# Mutating a minibinder against the bicupin YhaK

The target was the redox-sensitive bicupin YhaK (Pirin superfamily) from Bacteroidota, possibly one domain of the full protein.

Target sequence: MFPNKRNVTPRYDQQTFRAEERRNQFQQILSPDPTDAGVWIHQDAWFHLADFEAGFAADYQVKKSGNGVYVFVLEGDATVGGQALHRRDGLGLWDTDGFTVQATSNARLLLMEVPMSL

Starting minibinder: RISAFKYRSDDIPLNKAKDSPEEIFEEAFGALIELARYLEDNDDDDDEELKFFMKLVNSALYQLFEILLSSL

Computed backbone of the complex, before any changes:
Amino acid sequence: MFPNKRNVTPRYDQQTFRAEERRNQFQQILSPDPTDAGVWIHQDAWFHLADFEAGFAADYQVKKSGNGVYVFVLEGDATVGGQALHRRDGLGLWDTDGFTVQATSNARLLLMEVPMSL
Amino acid sequence: RISAFKYRSDDIPLNKAKDSPEEIFEEAFGALIELARYLEDNDDDDDEELKFFMKLVNSALYQLFEILLSSL
Repeated sequence: MFPNKRNVTPRYDQQTFRAEERRNQFQQILSPDPTDAGVWIHQDAWFHLADFEAGFAADYQVKKSGNGVYVFVLEGDATVGGQALHRRDGLGLWDTDGFTVQATSNARLLLMEVPMSL
Repeated sequence: RISAFKYRSDDIPLNKAKDSPEEIFEEAFGALIELARYLEDNDDDDDEELKFFMKLVNSALYQLFEILLSSL
């Protein structure tokens, strides 16, 4: 259950995320820089969407040293950091500067890079 | 070597692609809440890998909570 209180700045209601901008690439949808693409947040966090066609692969670069990344498979199948993932699988990765994402079928992924608080 | 931990969520609707940021964030939040409950129930003070994974999950939940609270 979410709190009843609302903030008055509806940031993501004003954003348009075009599907073409995530086809075989990482589409940034959240970042700590208010002048960058995506929803703005105060934390050192970056969220990306990716719609990879079967066989497509790309490397994700961790934006801030020491951050972890949680990868969630919304659709399809992929290997992430050498781990096979299927729909509804999530994978947390840390102690790395990046990792490879490879779709094994047409896949949709959410990547959430977040600060690791000791 | 990459430190990693895998978990499969049970609560996602089967037949609909999520296209809106709100729906995607809500789906991710639900999945991570389920995971956090699982990790809490299976906590092991001697498992360092699990402890780092719990930190990652809690951080991701915090970010999602901030986003979803600001929209509600």

Every structure and binding effect described here was computed, and none was measured.

## 1. R8K

The R8K variant was predicted to bind the target better than the starting design. In the binder's strand, R8 had rested against target R88 and formed a salt bridge with D89. Lysine left R88, kept the bridge and added a hydrogen bond to the backbone of target R87, while binder D11 gained a salt bridge to R87. A slimmer positive side chain may fit better beside these arginines. This design became the parent.

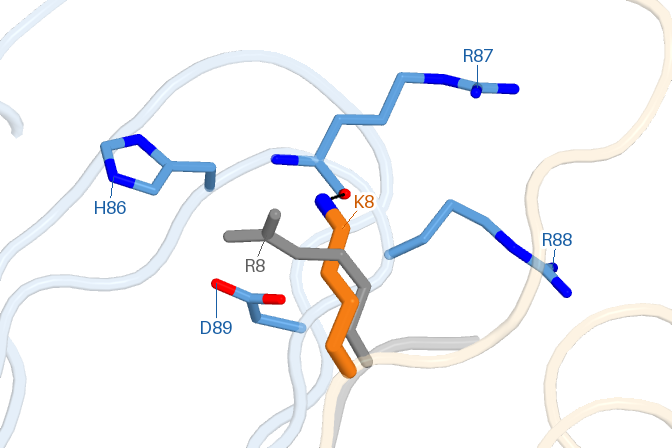
R8K near target R87, R88 and D89, with the old side chain gray, the new one orange and target residues blue. Here and below, any dashes link polar atoms that lie close in one sampled model; the discussion ignores those that don't recur across predictions.

## 2. A4K, Y7Q, L56F, A60S

With A4K, Y7Q, L56F and A60S, predicted binding came out far weaker than for the parent. No reliable pose emerged. In the parent, A4 and Y7 lay along the target's strand, A60 grazed target V114, and L56, in the second helix, nestled among target G68, V69, Y70, G92, V114 and M116. Phenylalanine may have crowded that pocket, but the mutations were not tested separately.

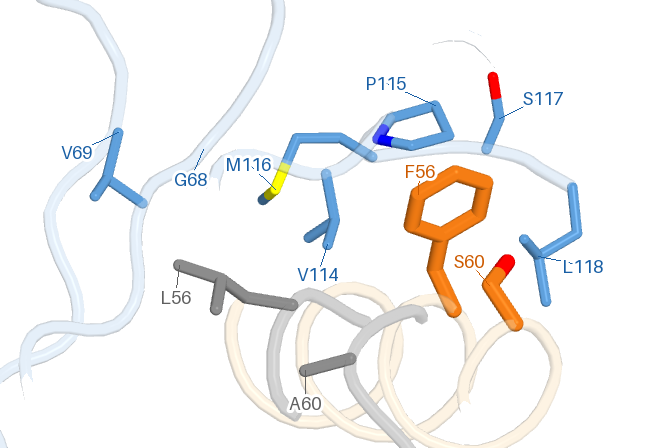
L56F and A60S laid onto the parent's pose, near target G68, V69, V114 and M116.

## 3. D19G

With D19G in place, modelled binding was weaker than for the parent. Loop residue D19 had only brushed target R108, and glycine made no lasting contact. Binder S9 and I12 also stopped packing against target R88. Glycine may have loosened the loop, or removed a useful attraction to R108.

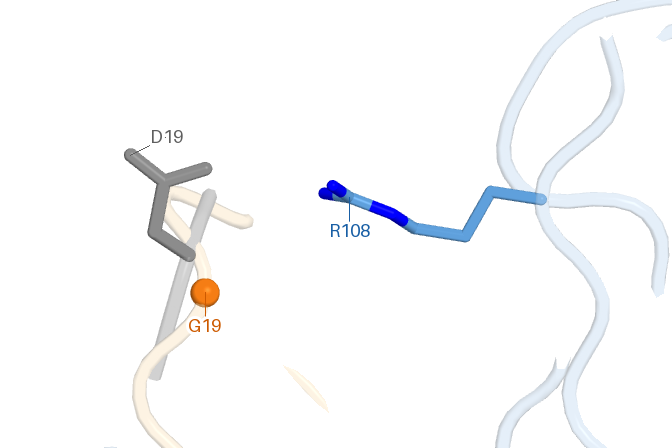
D19G beside target R108.

## 4. I24V

The I24V variant was expected to bind about as well as the parent. In the first helix, isoleucine had touched target L49 and L74, and valine touched both plus L110. This greasy patch apparently accepted either branched side chain. The parent kept I24.

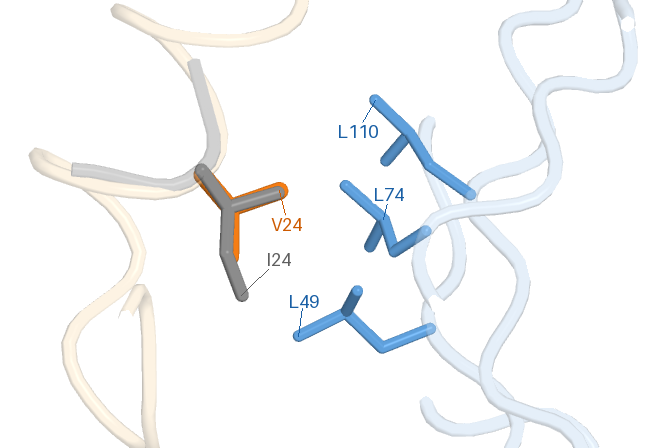
I24V with target L49, L74 and L110.

## 5. F53N

With F53N, computed binding came out weaker than for the parent. From the second helix, F53 had covered target Y70, G92 and W94, whereas asparagine reached only W94. Binder L56 also lost target V114. A small polar amide was probably a poor match for this aromatic surface.

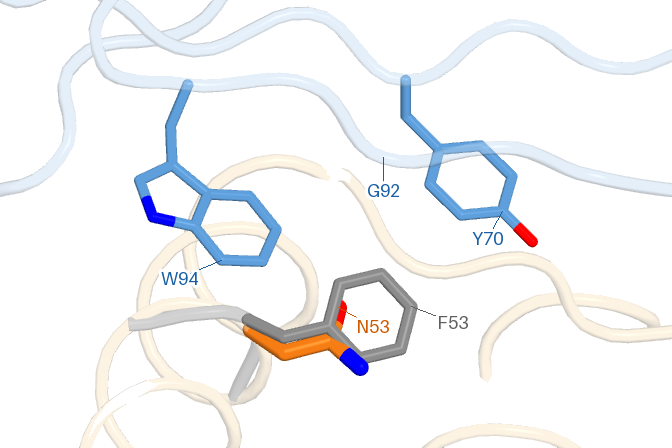
F53N with target Y70, G92 and W94.

## 6. S3H, L14E, F52N, F53L

With S3H, L14E, F52N and F53L in place, predicted binding was about the same as for the parent, which was retained. H3 kept the strand's backbone pairing with target W94 but lost serine's hydrogen bond to D95. N52 and L53 still touched W94, though position 52 lost target M116 and position 53 lost Y70 and G92.

In the loop, E14 replaced leucine's packing against target R87 with salt bridges to R87 and R88. These may have offset the losses, and leucine may suit position 53 better than asparagine because it is hydrophobic.

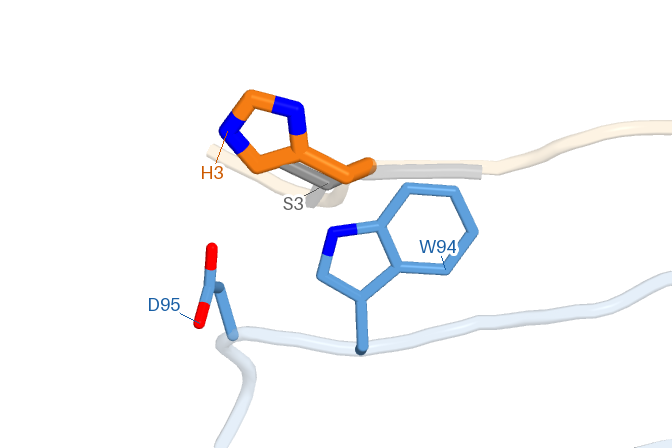
S3H beside target W94 and D95.

## 7. S3K, A4M, S71L, L72Q

The variant with S3K, A4M, S71L and L72Q was predicted to bind about as well as the parent, and was not carried forward. K3 preserved the backbone pairing with target W94, and M4 extended alanine's contact with target L91 to G81, Q83 and L93. However, K3 made no hydrogen bond to target D95, and binder K6 lost its salt bridge to D89. At the binder's tail, L71 only skimmed target Y12, and position 72 stayed free. Gains and losses may have cancelled.

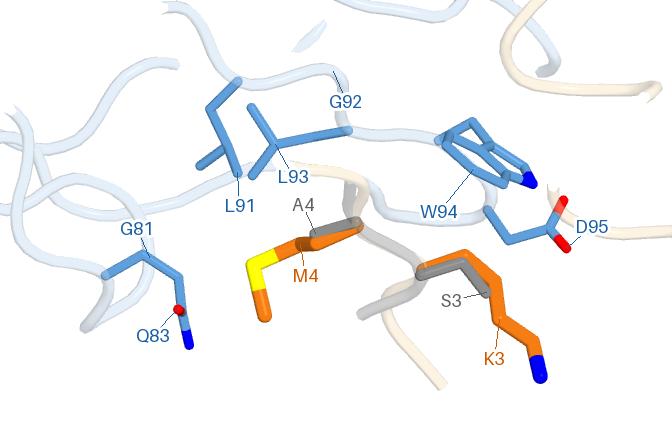
A4M and S3K near target Q83, L91, L93, W94 and D95.

## 8. S9A, S20R, F52Y, L56F

With S9A, S20R, F52Y and L56F, computed binding came out far weaker than for the parent. The binder could not be placed reliably, so its new contacts are unknown. Previously, S9 had paired with the backbone of target R88, S20 had touched D13, and F52 had rested on W94 and M116. L56F, shared with design 2, was a plausible but unproven cause.

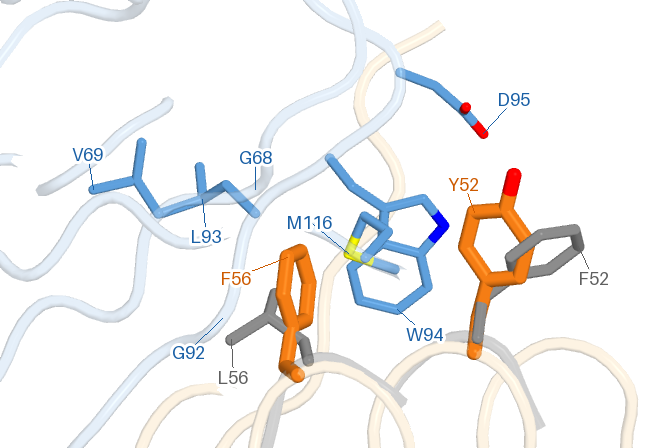
L56F and F52Y near target G68, V69, W94 and M116.

## 9. F53Y, E66D, L68A, L72M

With F53Y, E66D, L68A and L72M in place, modelled binding was weaker than for the parent. Y53 held on to target G92 and W94 but lost Y70. The other positions were peripheral: 66 still grazed target I41 and Q43, 68 lost a faint touch on Y12, and 72 remained unengaged. The added hydroxyl may have disturbed the aromatic packing, though it was not tested alone.

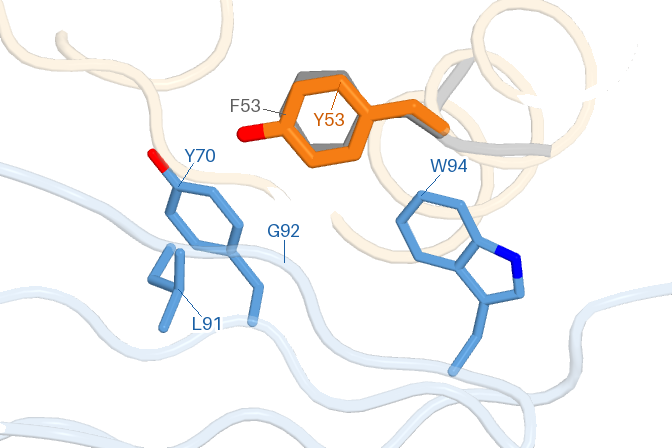
F53Y with target Y70, G92 and W94.

## 10. S20G, E22K, E49S, L56F

The variant with S20G, E22K, E49S and L56F was expected to bind far worse than the parent. The binder shifted, and F56 touched only target V114 and P115, outside most of leucine's pocket. Positions 20, 22 and 49 lost their contacts with target D13, Y12 and W94, respectively. This fitted the idea that the ring was too bulky, although other mutations again accompanied it.

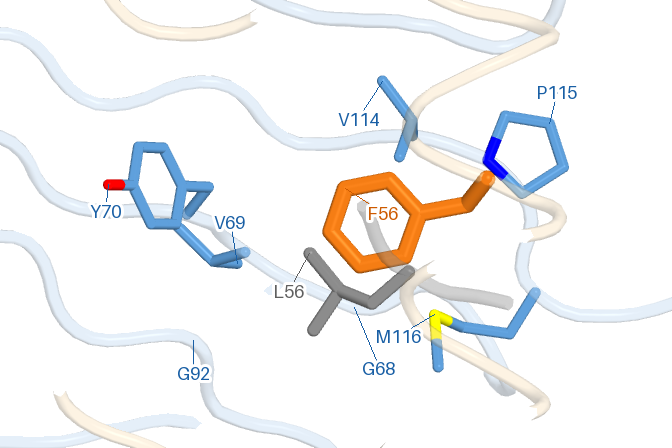
L56F with target G68, V69, Y70, V114 and P115.

## 11. L32F, N58L, I67S, S71N

With L32F, N58L, I67S and S71N, predicted binding came out far weaker than for the parent, and no dependable pose was found. L32 had sat against target Y70 and M112, and I67 against Y12, L30 and F47. S71 had touched target Y12, while N58 had no stable partner. Enlarging one hydrophobic anchor and making another small and polar could each have hurt.

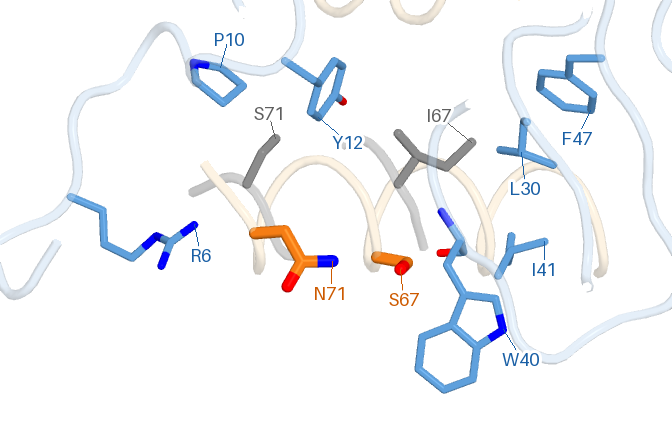
S71N and I67S laid onto the parent's pose, near target Y12, L30 and F47.

## 12. Y7F, I12V, E22D, S59Q

With Y7F, I12V, E22D and S59Q in place, computed binding was far weaker than for the parent. F7 kept the backbone pairing with target G90, but V12 drew back from R88 and D22 lost a slight contact with Y12. In the second helix, Q59 still touched target V114 but lacked serine's hydrogen bond to the P115 backbone. Glutamine may have been too long for that bond, though these modest changes did not clearly explain so large a drop.

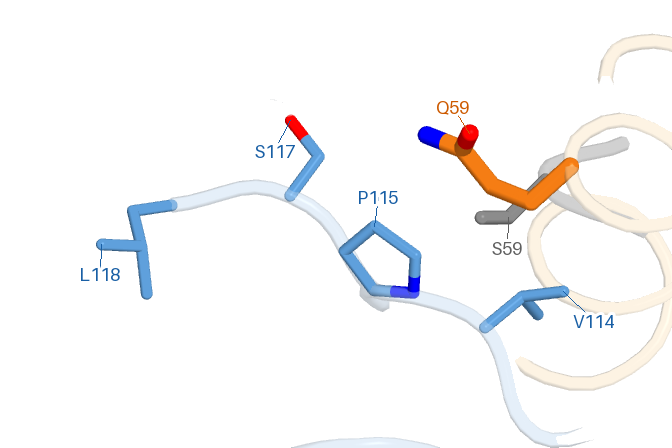
S59Q beside target V114 and P115.

## 13. K8N

The K8N variant was predicted to bind worse than the parent. Asparagine kept the hydrogen bond to the backbone of target R87, but exchanged the salt bridge with D89 for a neutral hydrogen bond. Since both arginine and lysine had formed that bridge, positive charge probably mattered here.

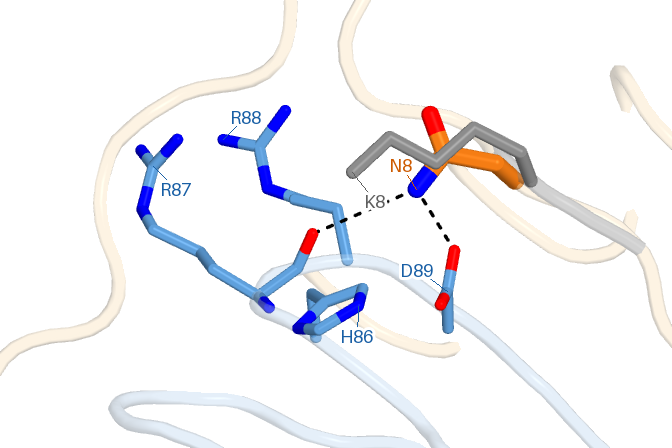
K8N near target R87, R88 and D89.

## 14. E49R

With E49R, modelled binding came out weaker than for the parent. Both side chains lay against target W94 from the second helix, so the local contact did not explain the result. Farther away, binder D11 lost its salt bridge to target R87, and S9 and I12 no longer packed against R88.

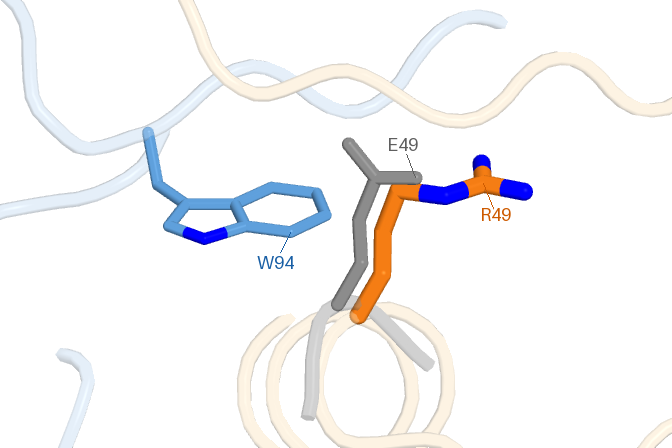
E49R beside target W94.

## 15. K8N, F25W, S59I, I67R

With K8N, F25W, S59I and I67R in place, predicted binding was far weaker than for the parent. The pose was too uncertain to interpret. K8N had already been unfavorable alone. In addition, W25 enlarged a residue fitted against target Y12, I29 and F47, I59 removed the hydroxyl that bonded to P115, and R67 brought charge to the site by L30 and F47. Any of these might have contributed.

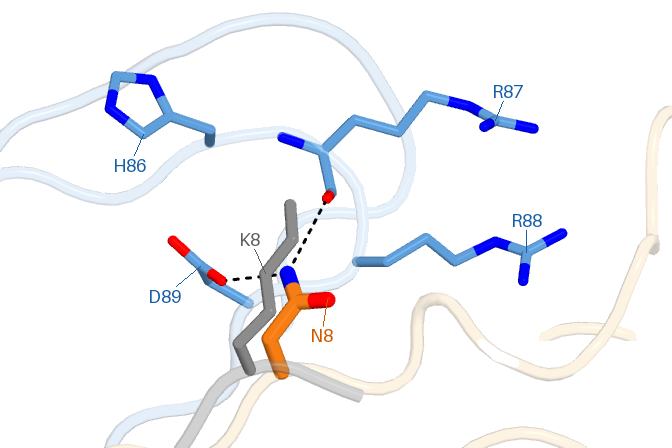
K8N with target R87, R88 and D89.

## 16. P21V, S70K, S71L, L72Q

The variant with P21V, S70K, S71L and L72Q was expected to bind better than the parent, and became the new parent. At the start of the first helix, V21 kept proline's contact with target F17 but left D13. K70 newly brushed target W40, L71 let go of Y12, and Q72 stayed free.

The contacts did not explain the gain, since binder A28 also lost target M112 and I67 lost F47. S71L and L72Q had appeared in design 7 without a net benefit, which hinted at P21V or S70K but isolated neither.

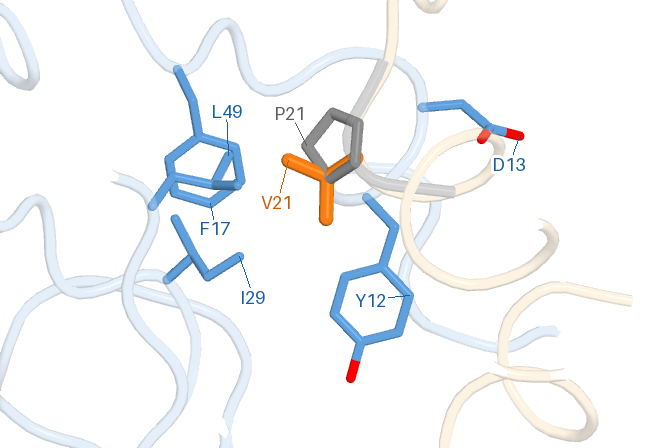
P21V near target D13 and F17.

## 17. I2N, S3V, I24L, K70W

With I2N, S3V, I24L and K70W, computed binding came out far weaker than for the new parent. The binder's strand slipped by two residues: position 3 paired with target G92 instead of W94, and F5 with G90 instead of G92, losing its packing against W94. Position 2 left target T96 and hydrogen-bonded to Q83. L24 retained target L49 and L74, while W70 only grazed T9. The slip was the likeliest cause, suggesting that I2 or S3 helped hold the register.

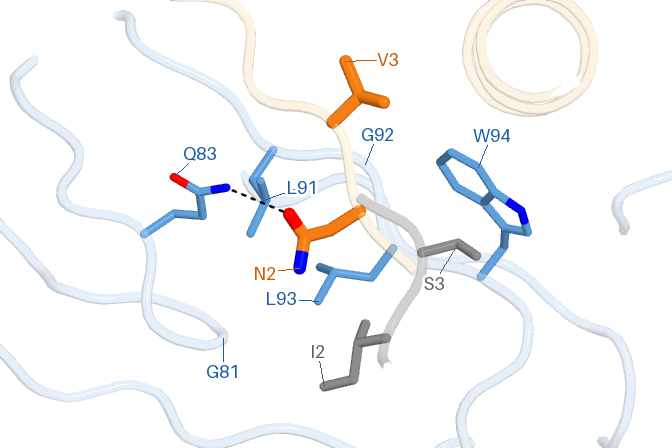
I2N and S3V, with the old binder laid onto the new pose, near target Q83, G92, L93 and W94.

## 18. S9L

With S9L in place, modelled binding was weaker than for the parent. Just past the strand, serine had nestled against target R88 and hydrogen-bonded to it backbone to backbone. Leucine lost that bond and hardly reached R88, while binder D11 and I12 lost their polar links to target R87. The larger side chain probably displaced the loop.

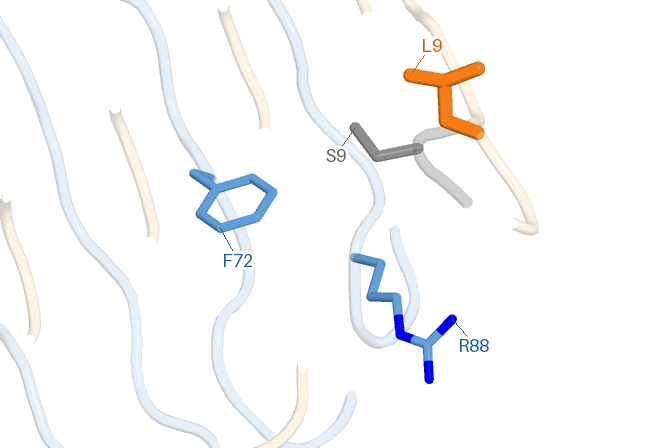
S9L near target F72 and R88.

## 19. V21I, E22S, F53Y, L56M

The variant with V21I, E22S, F53Y and L56M was predicted to bind far worse than the parent. I21 added target I29 to its contact with F17, position 22 stayed unengaged, and Y53 kept Y70, G92 and W94. M56 occupied much of leucine's pocket but lost target V114 and reached toward L93 and W94. Its unbranched shape may have fitted poorly, but the contacts alone did not account for the size of the decline.

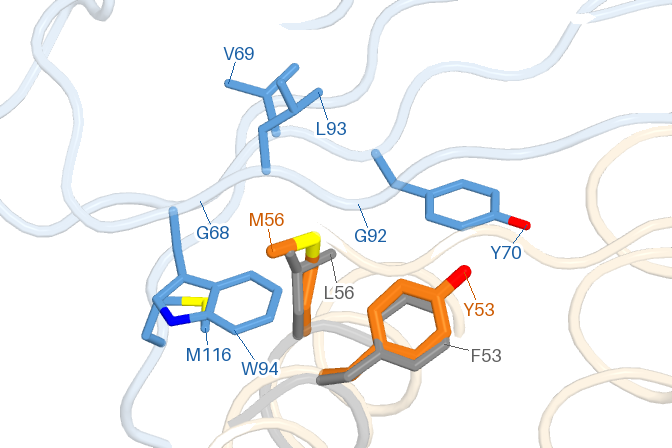
L56M and F53Y near target Y70, G92, W94 and M116.

## What this target wants from a binder

The best design was number 16, carrying R8K, P21V, S70K, S71L and L72Q. It was predicted to bind far better than the starting design, with a confidently modelled interface.

Final sequence: RISAFKYKSDDIPLNKAKDSVEEIFEEAFGALIELARYLEDNDDDDDEELKFFMKLVNSALYQLFEILLKLQ

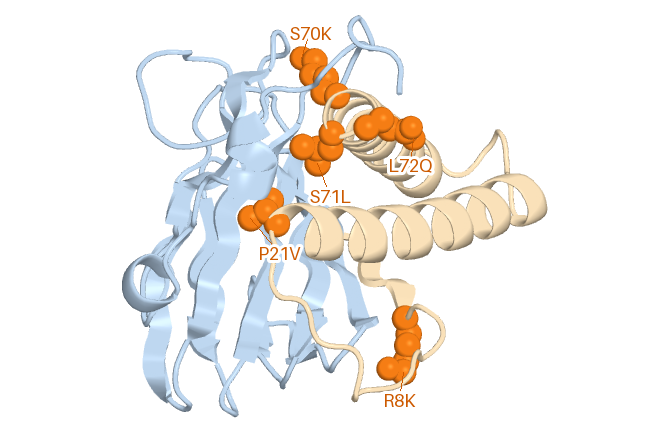
The final complex, with the target pale blue, the binder pale orange and side chains that differ from the start as orange spheres.

The predictions favor a binder strand held in register, with S3, F5 and Y7 pairing through their backbones with target W94, G92 and G90. They favor lysine at binder position 8 opposite target D89, a small serine at 9 against R88, and retaining D19 and E49.

On the helices, they favor hydrophobic side chains of the right size: binder V21 by target F17, isoleucine or valine at 24 by L49 and L74, F25 by I29 and F47, L32 by Y70 and M112, F53 across Y70 and W94, and I67 by L30. Binder L56 fills the pocket around target G68, V69 and V114, with S59 bonding to P115 nearby.

Single mutations argue against asparagine at binder positions 8 or 53, leucine at 9, glycine at 19 and arginine at 49. Replacing L56, S59 or I67 always came with much weaker predicted binding, though only in combination with other mutations.